# Mutating a nanobody against the UPF0102 protein GCM10007966_14210

The target was GCM10007966_14210, a bacterial protein of the UPF0102 family. The site comprised a largely hydrophobic helix face, the neighboring strands and the loops around them.

Target sequence: MSQQIGFAAEEEAKEHLISQGLKLIETNYRSKLGEIDLIMRDKDYLVFIEVRARASKAYGGALASVNYQKQQKLIKTALFYLMQKKIHHNLPIRFDVVSLEGKPYQINWIKNAFGVGL

Starting nanobody (VHH) sequence: QWQLVESGGGLVQAGGSLRLSCTASGFTINDHLMGWYRQTAGNEREWVAWILFETITNYADSVKGRFTISRDNAKNTVYLQMNSLKPEDTAVYYCAASVFDLGEPLLKTYWGQGTPVTVSS

In silico complex, binder last:
Amino acid sequence: MSQQIGFAAEEEAKEHLISQGLKLIETNYRSKLGEIDLIMRDKDYLVFIEVRARASKAYGGALASVNYQKQQKLIKTALFYLMQKKIHHNLPIRFDVVSLEGKPYQINWIKNAFGVGL
Amino acid sequence: QWQLVESGGGLVQAGGSLRLSCTASGFTINDHLMGWYRQTAGNEREWVAWILFETITNYADSVKGRFTISRDNAKNTVYLQMNSLKPEDTAVYYCAASVFDLGEPLLKTYWGQGTPVTVSS
């Protein structure tokens, strides 16, 4: 997948979420455990966001799930982020998926996309 | 009930060593971010060290090279080996587990009750 397509999709996801009232904290967080595309605040929630883009409108998989391995990697990376920021209290947090599909991009924002998995 | 129980604190002379233990019950430590924090009177809890999974560790600059965090998954226990202790290390030491509860959703942190450490001059 082209890196330039990924950057354009992430920028569009970011702009969409800002228009919906979220506040940006950080983009493209990188760590030895993995990466997080967007970190934002939605009211009291700290939100970790995976952005997915597809050039075609063939869908289902993008909206249906992030596979278990990817979910676990994102969760682990978010834990690392919080420890680096010295956040050790109970904190409202959420994992969202934003998918962008087709031309022009159709945006689908799935809040709390990982659900109960513990 | 999820519980964390610390032990191993006490009085030690400067330059000495202590090993703190933290045994978890009600959950397994394998999948969680485990850590040690410390607190002196009138101050917020200060992060000391954390361990993620078996091999990923990090330390506060003030303890780097002197303290080692480790774990024994079979005993469901996390350790903090504290060497070359200084009076500044005097604090109540707390074990912590940080867990995402995806259902509510929120990050929960479970704390032990703490084990006091006093380092005398």

All structures and binding effects described here came from computation, not experiment. Numbering is sequential along each chain and follows no antibody scheme.

In the starting model, the nanobody's CDR1 and CDR2 lay against the target helix around K76, F80 and M83, while CDR3 reached from the helix to the L91–F95 strand. Each trial was compared with the reference, the best design up to that point, and its mutations were carried forward only where stated.

## Trial 1: F100V/T109L

The CDR3 pair F100V/T109L reduced predicted binding. Binder F100 had bridged target I75, L79 and L82 on the helix and I93 and F95 on the strand, while T109 had hydrogen-bonded to the backbone of target H88. Valine has less reach and leucine lacks a hydroxyl, so either could have mattered, but the variant could not be placed reliably.

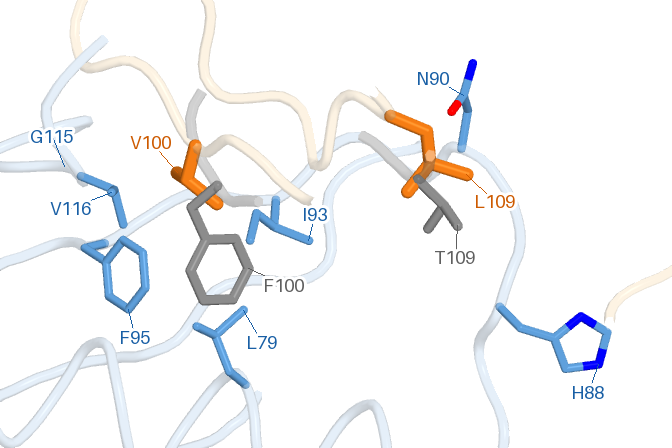
F100V/T109L near target L79, H88, N90, I93 and F95, with old side chains in gray, new ones in orange and target residues in blue. The close-ups each come from a single predicted structure, whose polar contacts are dashed; only those that persist from model to model count as bonds in the text.

## Trial 2: F100R/P105A

F100R/P105A was computed to be strongly unfavorable. Arginine put a charge at a position that had faced hydrophobic side chains, and alanine removed a ring that had rested on target Y45 and R94. Burying a charge is usually costly, though no dependable model emerged to support that explanation.

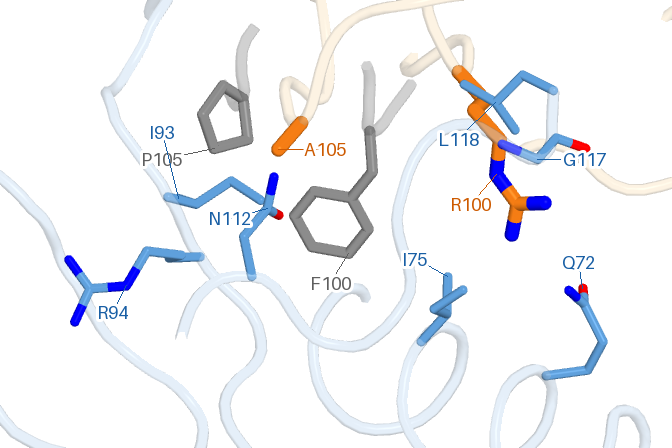
F100R/P105A laid onto the earlier design's pose, near target I75, I93, R94 and N112.

## Trial 3: F100I/L107A

With F100I/L107A, predicted binding fell sharply. The side chain of L107, in CDR3, had contacted target L82 and I93, as had the ring of F100. Shrinking both may have left that patch poorly covered, but the variant's placement was uncertain.

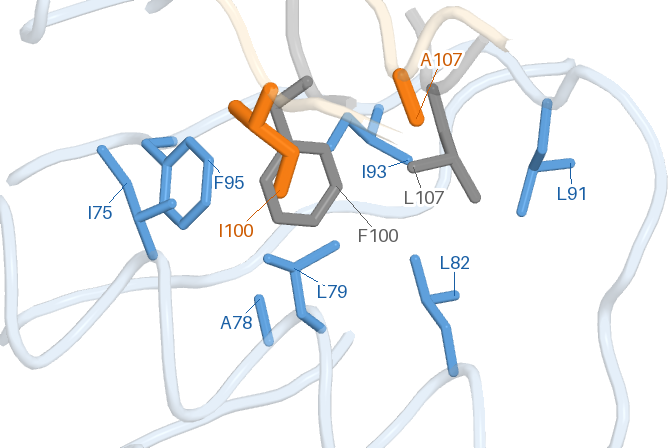
F100I/L107A beside target L79, L82, L91, I93 and F95.

## Trial 4: L52Y/L102Q

Predicted binding was reduced by L52Y/L102Q. In CDR2, L52 had only grazed target L33 and K76, while L102 in CDR3 had leaned on target F95. A bulky tyrosine or a polar glutamine might have fitted poorly, although the new contacts could not be established.

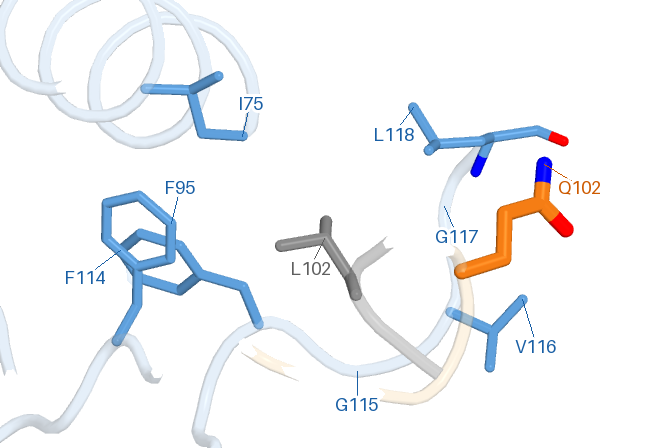
L102Q laid onto the earlier design's pose, near target I75, F95 and F114.

## Trial 5: N58L/P105A

N58L/P105A greatly improved predicted binding and became the reference. In CDR2, position 58 traded a hydrogen bond to target Q84 for packing against M83 and K86. In CDR3, position 105 gave up contact with target Y45 and R94 and formed a backbone hydrogen bond with I93.

Alanine has the backbone NH that proline lacks, which plausibly helped the loop pair with the target strand. Binder W47, W50 and L102 also gained contacts with target K86, H88 and I75, respectively. The benefit could not be assigned to either mutation alone.

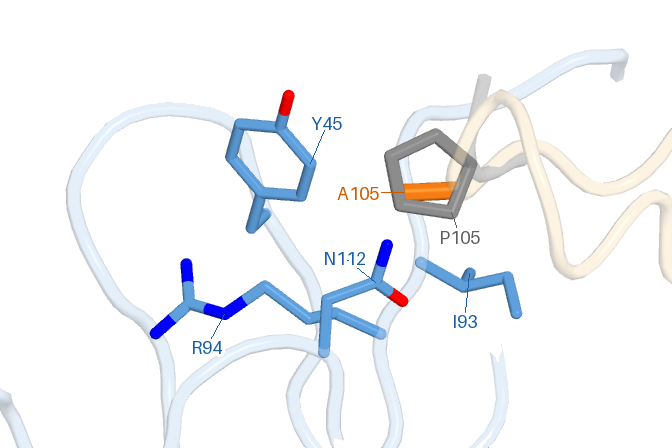
P105A with target Y45, I93, R94 and N112.

## Trial 6: F100I/L106A

F100I/L106A was computed to be favorable, and the reference now carried N58L/F100I/P105A/L106A. Binder I100 kept target L79, I93 and F95 but no longer reached I75, A78 or L82. A106 merely brushed target L91, where leucine had packed, and the backbone of binder L102 lost a hydrogen bond to target N112. These losses did not explain the improvement. Since F100I had also appeared in trial 3, its surroundings evidently mattered to the outcome.

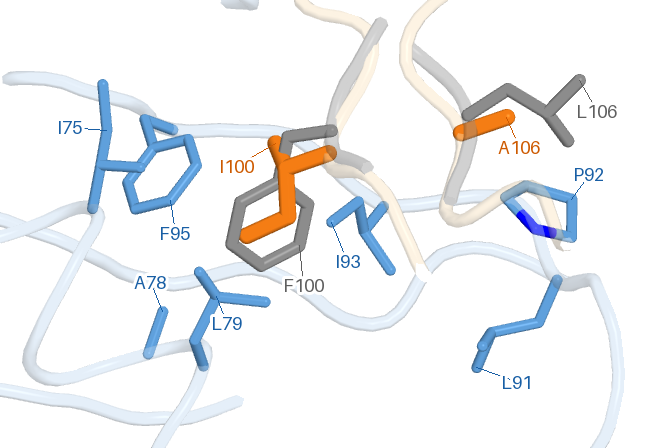
F100I/L106A among target L79, L91, P92, I93 and F95.

## Trial 7: L58N/L107A

L58N/L107A reduced predicted binding substantially. Asparagine at 58 lost the contact with target K86. A107 retained its backbone hydrogen bond with target L91 and still touched I93, but no longer packed against L82 or L91. Lost nonpolar contact in either loop could have been responsible.

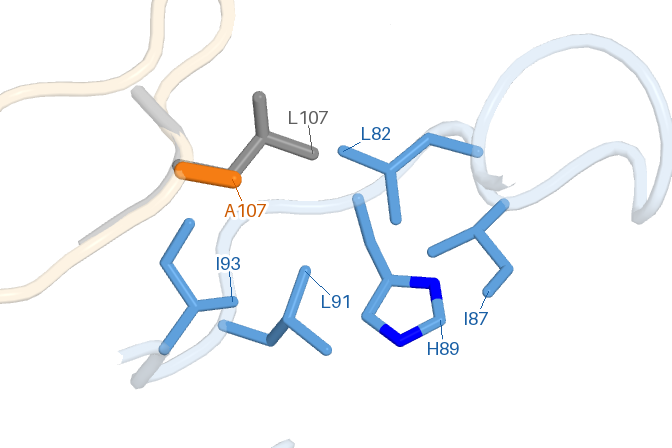
L107A facing target L82, I87, L91 and I93.

## Trial 8: L33F/L52V

The combination L33F/L52V was computed to be unfavorable. In CDR1, F33 extended from target M83 onto L79 and F80, but V52 withdrew from those same residues, which L52 covered in the reference. Binder W50 and I56 also lost contacts, while I100 and L107 gained some. The larger CDR1 ring apparently did not make up for a less well seated CDR2.

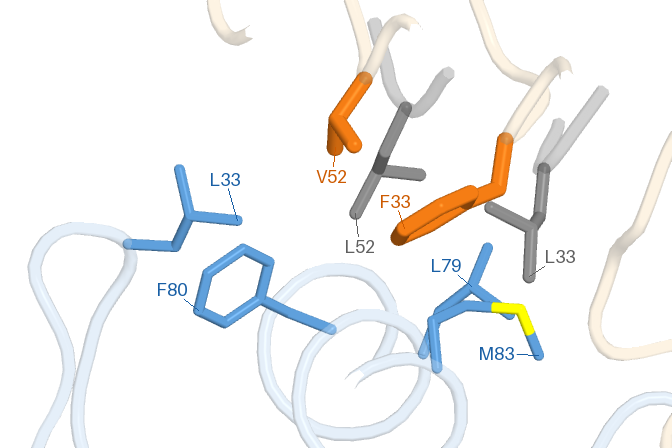
Binder mutations L33F/L52V with target L33, L79, F80 and M83.

## Trial 9: L58Q/A106R

L58Q/A106R left predicted binding essentially unchanged. Q58 lay against target M83 instead of K86. R106 packed against target L91 and made a backbone hydrogen bond with I93, while binder I100 lost its I93 contact. Long polar side chains can pack through their methylene groups, which may be why the pair was tolerated.

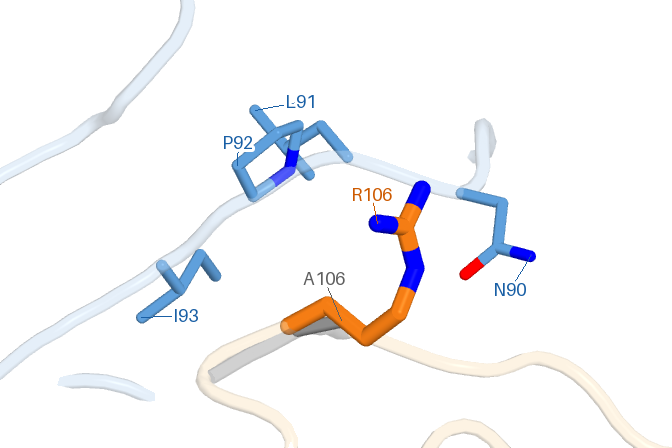
A106R alongside target N90, L91, P92 and I93.

## Trial 10: D31Y/T57W

Predicted binding was about the same with D31Y/T57W. In CDR1, tyrosine settled against target K76, which aspartate had only skimmed. In CDR2, tryptophan remained as marginal to target M83 as threonine had been. Both positions seemed too peripheral for aromatic bulk to add much.

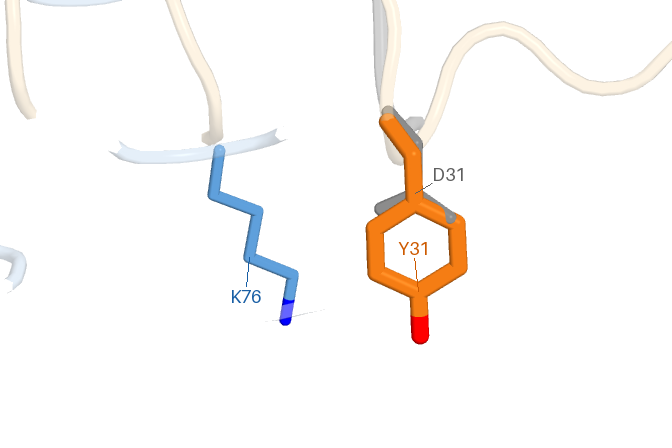
D31Y next to target K76.

## Trial 11: W50Y/L102I

W50Y/L102I was computed to be roughly neutral. In CDR2, Y50 kept target M83 and K86 but lost H88, and in CDR3, I102 preserved the contacts with target I75, F95 and F114. Binder L33 and I100 picked up contacts on the helix. Each mutation conserved the character of its side chain, consistent with the result.

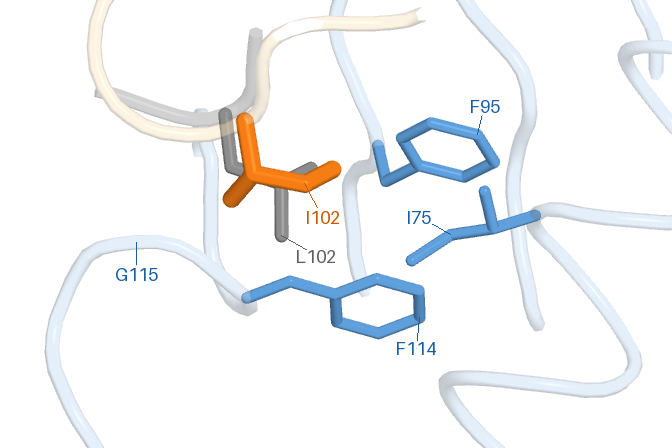
L102I against target I75, F95 and F114.

## Trial 12: L33D/T57V

L33D/T57V caused a large reduction in predicted binding. Binder L33 had rested on target M83, which aspartate scarcely reached, and V57 lost an already faint contact with the same methionine. A carboxylate beside the hydrophobic helix face seemed the likelier cause, though it was not tested alone.

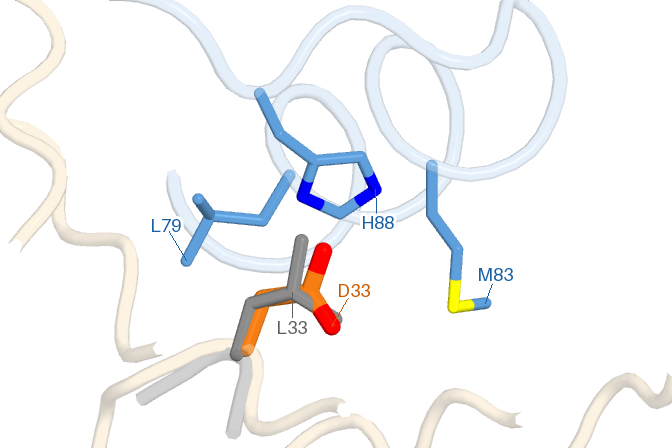
Binder mutation L33D near target L79, M83 and H88.

## Trial 13: W50I/S98L

For W50I/S98L, the computed effect was unfavorable. I50 held on to target M83 and H88 but lost K86. In CDR3, L98 reached target H88, whereas serine had only glanced off L79. Taken with trial 11, this suggested that position 50 benefited from an aromatic face broad enough to meet both the methionine and the lysine.

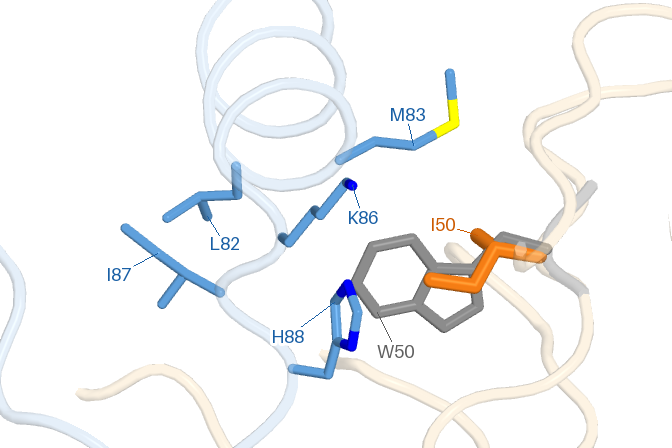
W50I with target M83, K86 and H88.

## Trial 14: A106G/L107A

Predicted binding dropped steeply with A106G/L107A. Position 106 stayed in marginal contact with the target strand. A107 kept the backbone hydrogen bond with target L91 but lost leucine's packing against L82, L91 and I93. Glycine may also have loosened a loop that now had less side-chain support.

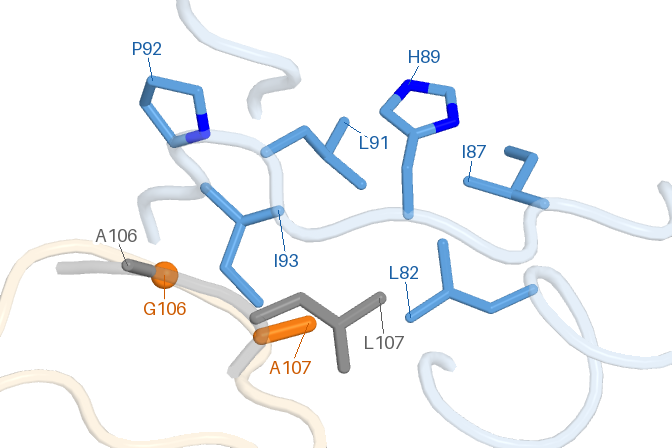
A106G/L107A beside target L82, L91, P92 and I93.

## Trial 15: F53T/L107A

F53T/L107A made little difference to predicted binding. A107 again lost packing against target L82 and L91, keeping the backbone bond and the I93 contact. In CDR2, T53 retained target L33 but released K76. Meanwhile, the backbone of binder N30 hydrogen-bonded to K76, and binder L52 gained contacts with target L33 and K76. This rearrangement may have offset the smaller side chain at 107.

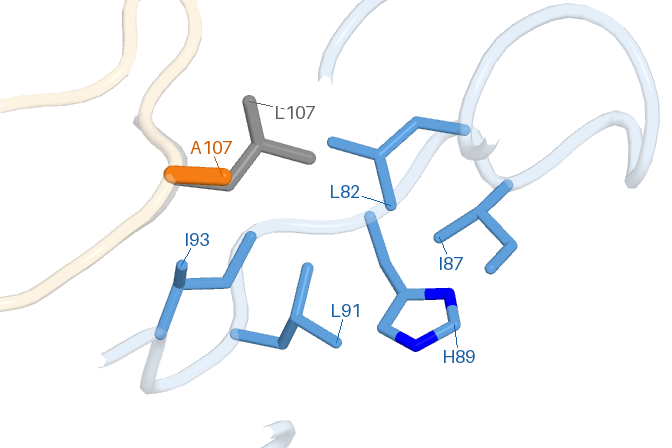
L107A near target L82, L91 and I93.

## Trial 16: I100L/K108M

I100L/K108M, both in CDR3, was computed to be highly unfavorable. L100 kept isoleucine's partners and added packing and a backbone hydrogen bond with target V116. The M108 backbone bonded to target N90, which lysine had hardly touched. Across the interface, however, binder W50 lost target K86, and binder I56 lost target K32 and L33. The CDR3 gains may have come at the expense of CDR2, but the contacts did not readily explain so large an effect.

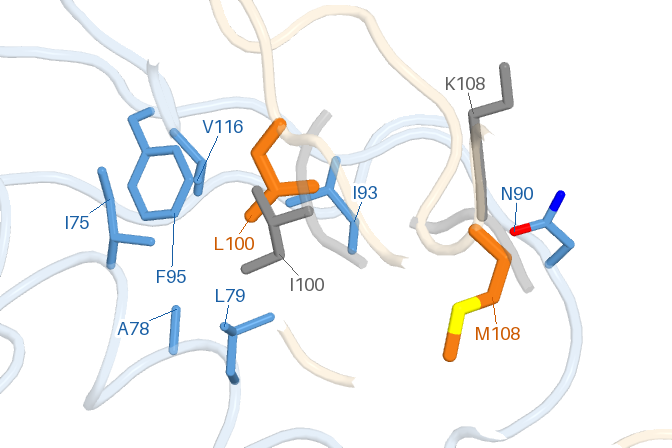
I100L/K108M with target L79, N90, I93, F95 and V116.

## Trial 17: I100F/A105P

Restoring two starting residues with I100F/A105P reduced predicted binding. F100 regained target I75, A78 and L82. P105 packed against target Y45, I93, R94 and N112, but the backbone hydrogen bond with I93 disappeared. That bond may have been worth more than the added packing, though an effect of F100 could not be excluded.

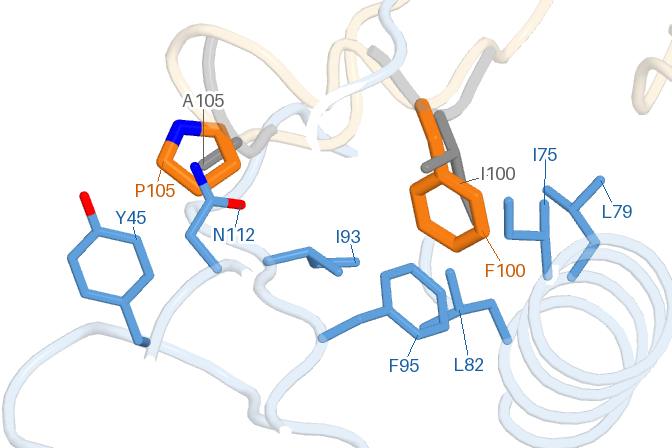
I100F/A105P among target Y45, I75, L82, I93 and F95.

## Trial 18: L58N/A105G

L58N/A105G was computed to be unfavorable. N58 lost target K86 and made only glancing contact with Q84, while G105 preserved the backbone bond with target I93. The cost could have come from poorer packing at 58, greater flexibility at 105, or both.

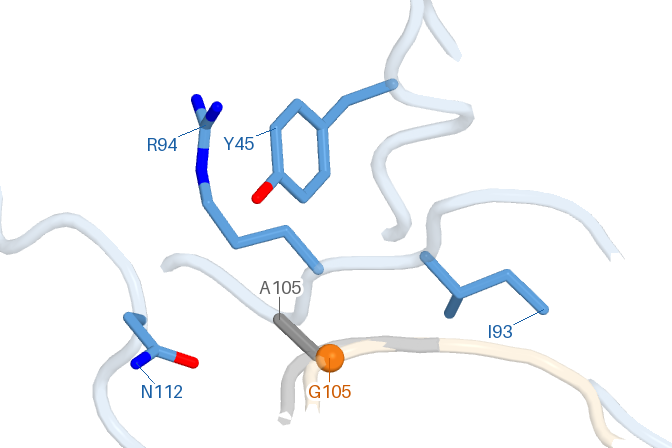
A105G beside target Y45, I93, R94 and N112.

## Trial 19: A105G/A106L

With A105G/A106L, predicted binding was reduced. G105 still bonded to the backbone of target I93, and L106 added packing against target N90 and L91, so the contacts offered no clear reason. Glycine's flexibility was a possible cause shared with trial 18.

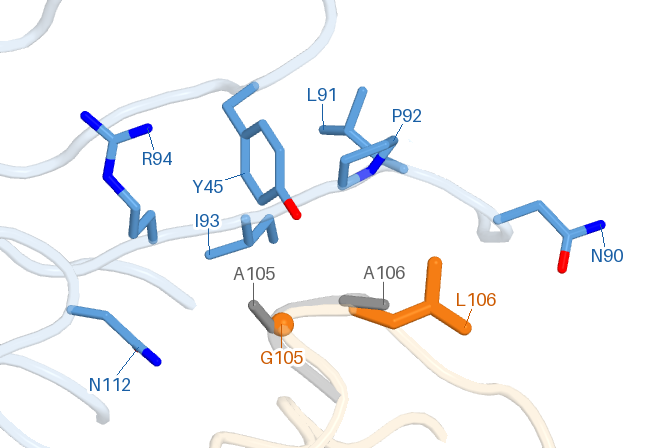
A105G/A106L along target N90, L91, P92, I93 and R94.

## The final design

The best design was N58L/F100I/P105A/L106A, reached in trial 6. Its predicted binding was greatly improved over the start, and its interface was modelled with confidence.

Final sequence: QWQLVESGGGLVQAGGSLRLSCTASGFTINDHLMGWYRQTAGNEREWVAWILFETITLYADSVKGRFTISRDNAKNTVYLQMNSLKPEDTAVYYCAASVIDLGEAALKTYWGQGTPVTVSS

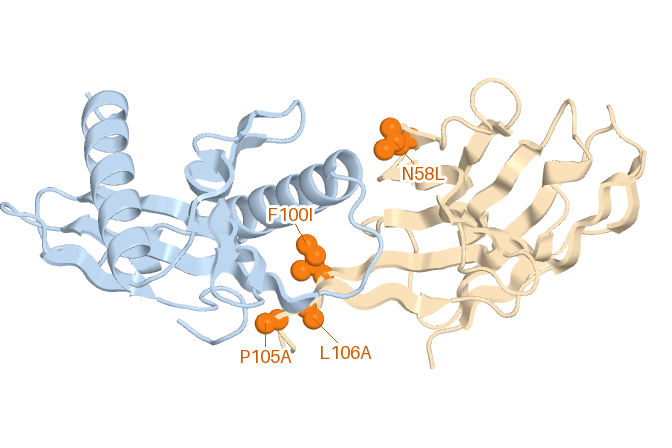
The final complex, with the target in pale blue, the binder in pale orange and side chains that differ from the start as orange spheres.

## What this target wants from a binder

Because mutations always came in pairs, preferences at single positions remain inferences. Over the target helix around L79, F80 and M83 and the adjoining loops, the predictions favored a nonpolar surface formed by binder L33, L52 and I56, with tryptophan or tyrosine at 50. At 58, they favored leucine over asparagine and tolerated glutamine.

Along the target strand, they favored backbone hydrogen bonds from binder A105 to target I93 and from binder L107 to target L91, with binder T109 bonding to target N90. Hydrophobic CDR3 side chains completed the interface: isoleucine at 100 between helix and strand, leucine or isoleucine at 102 against target I75, F95 and F114, and leucine at 107 against target L82, L91 and I93. Alanine sufficed at 106.

The predictions argued against aspartate at binder position 33, arginine at 100, proline or glycine at 105, and shortening L107 without compensation elsewhere. Even valine and leucine at 100 appeared only in unfavorable variants. Extra contacts alone were a poor guide, and the favored design kept CDR2 seated on the helix while CDR3 paired with the strand.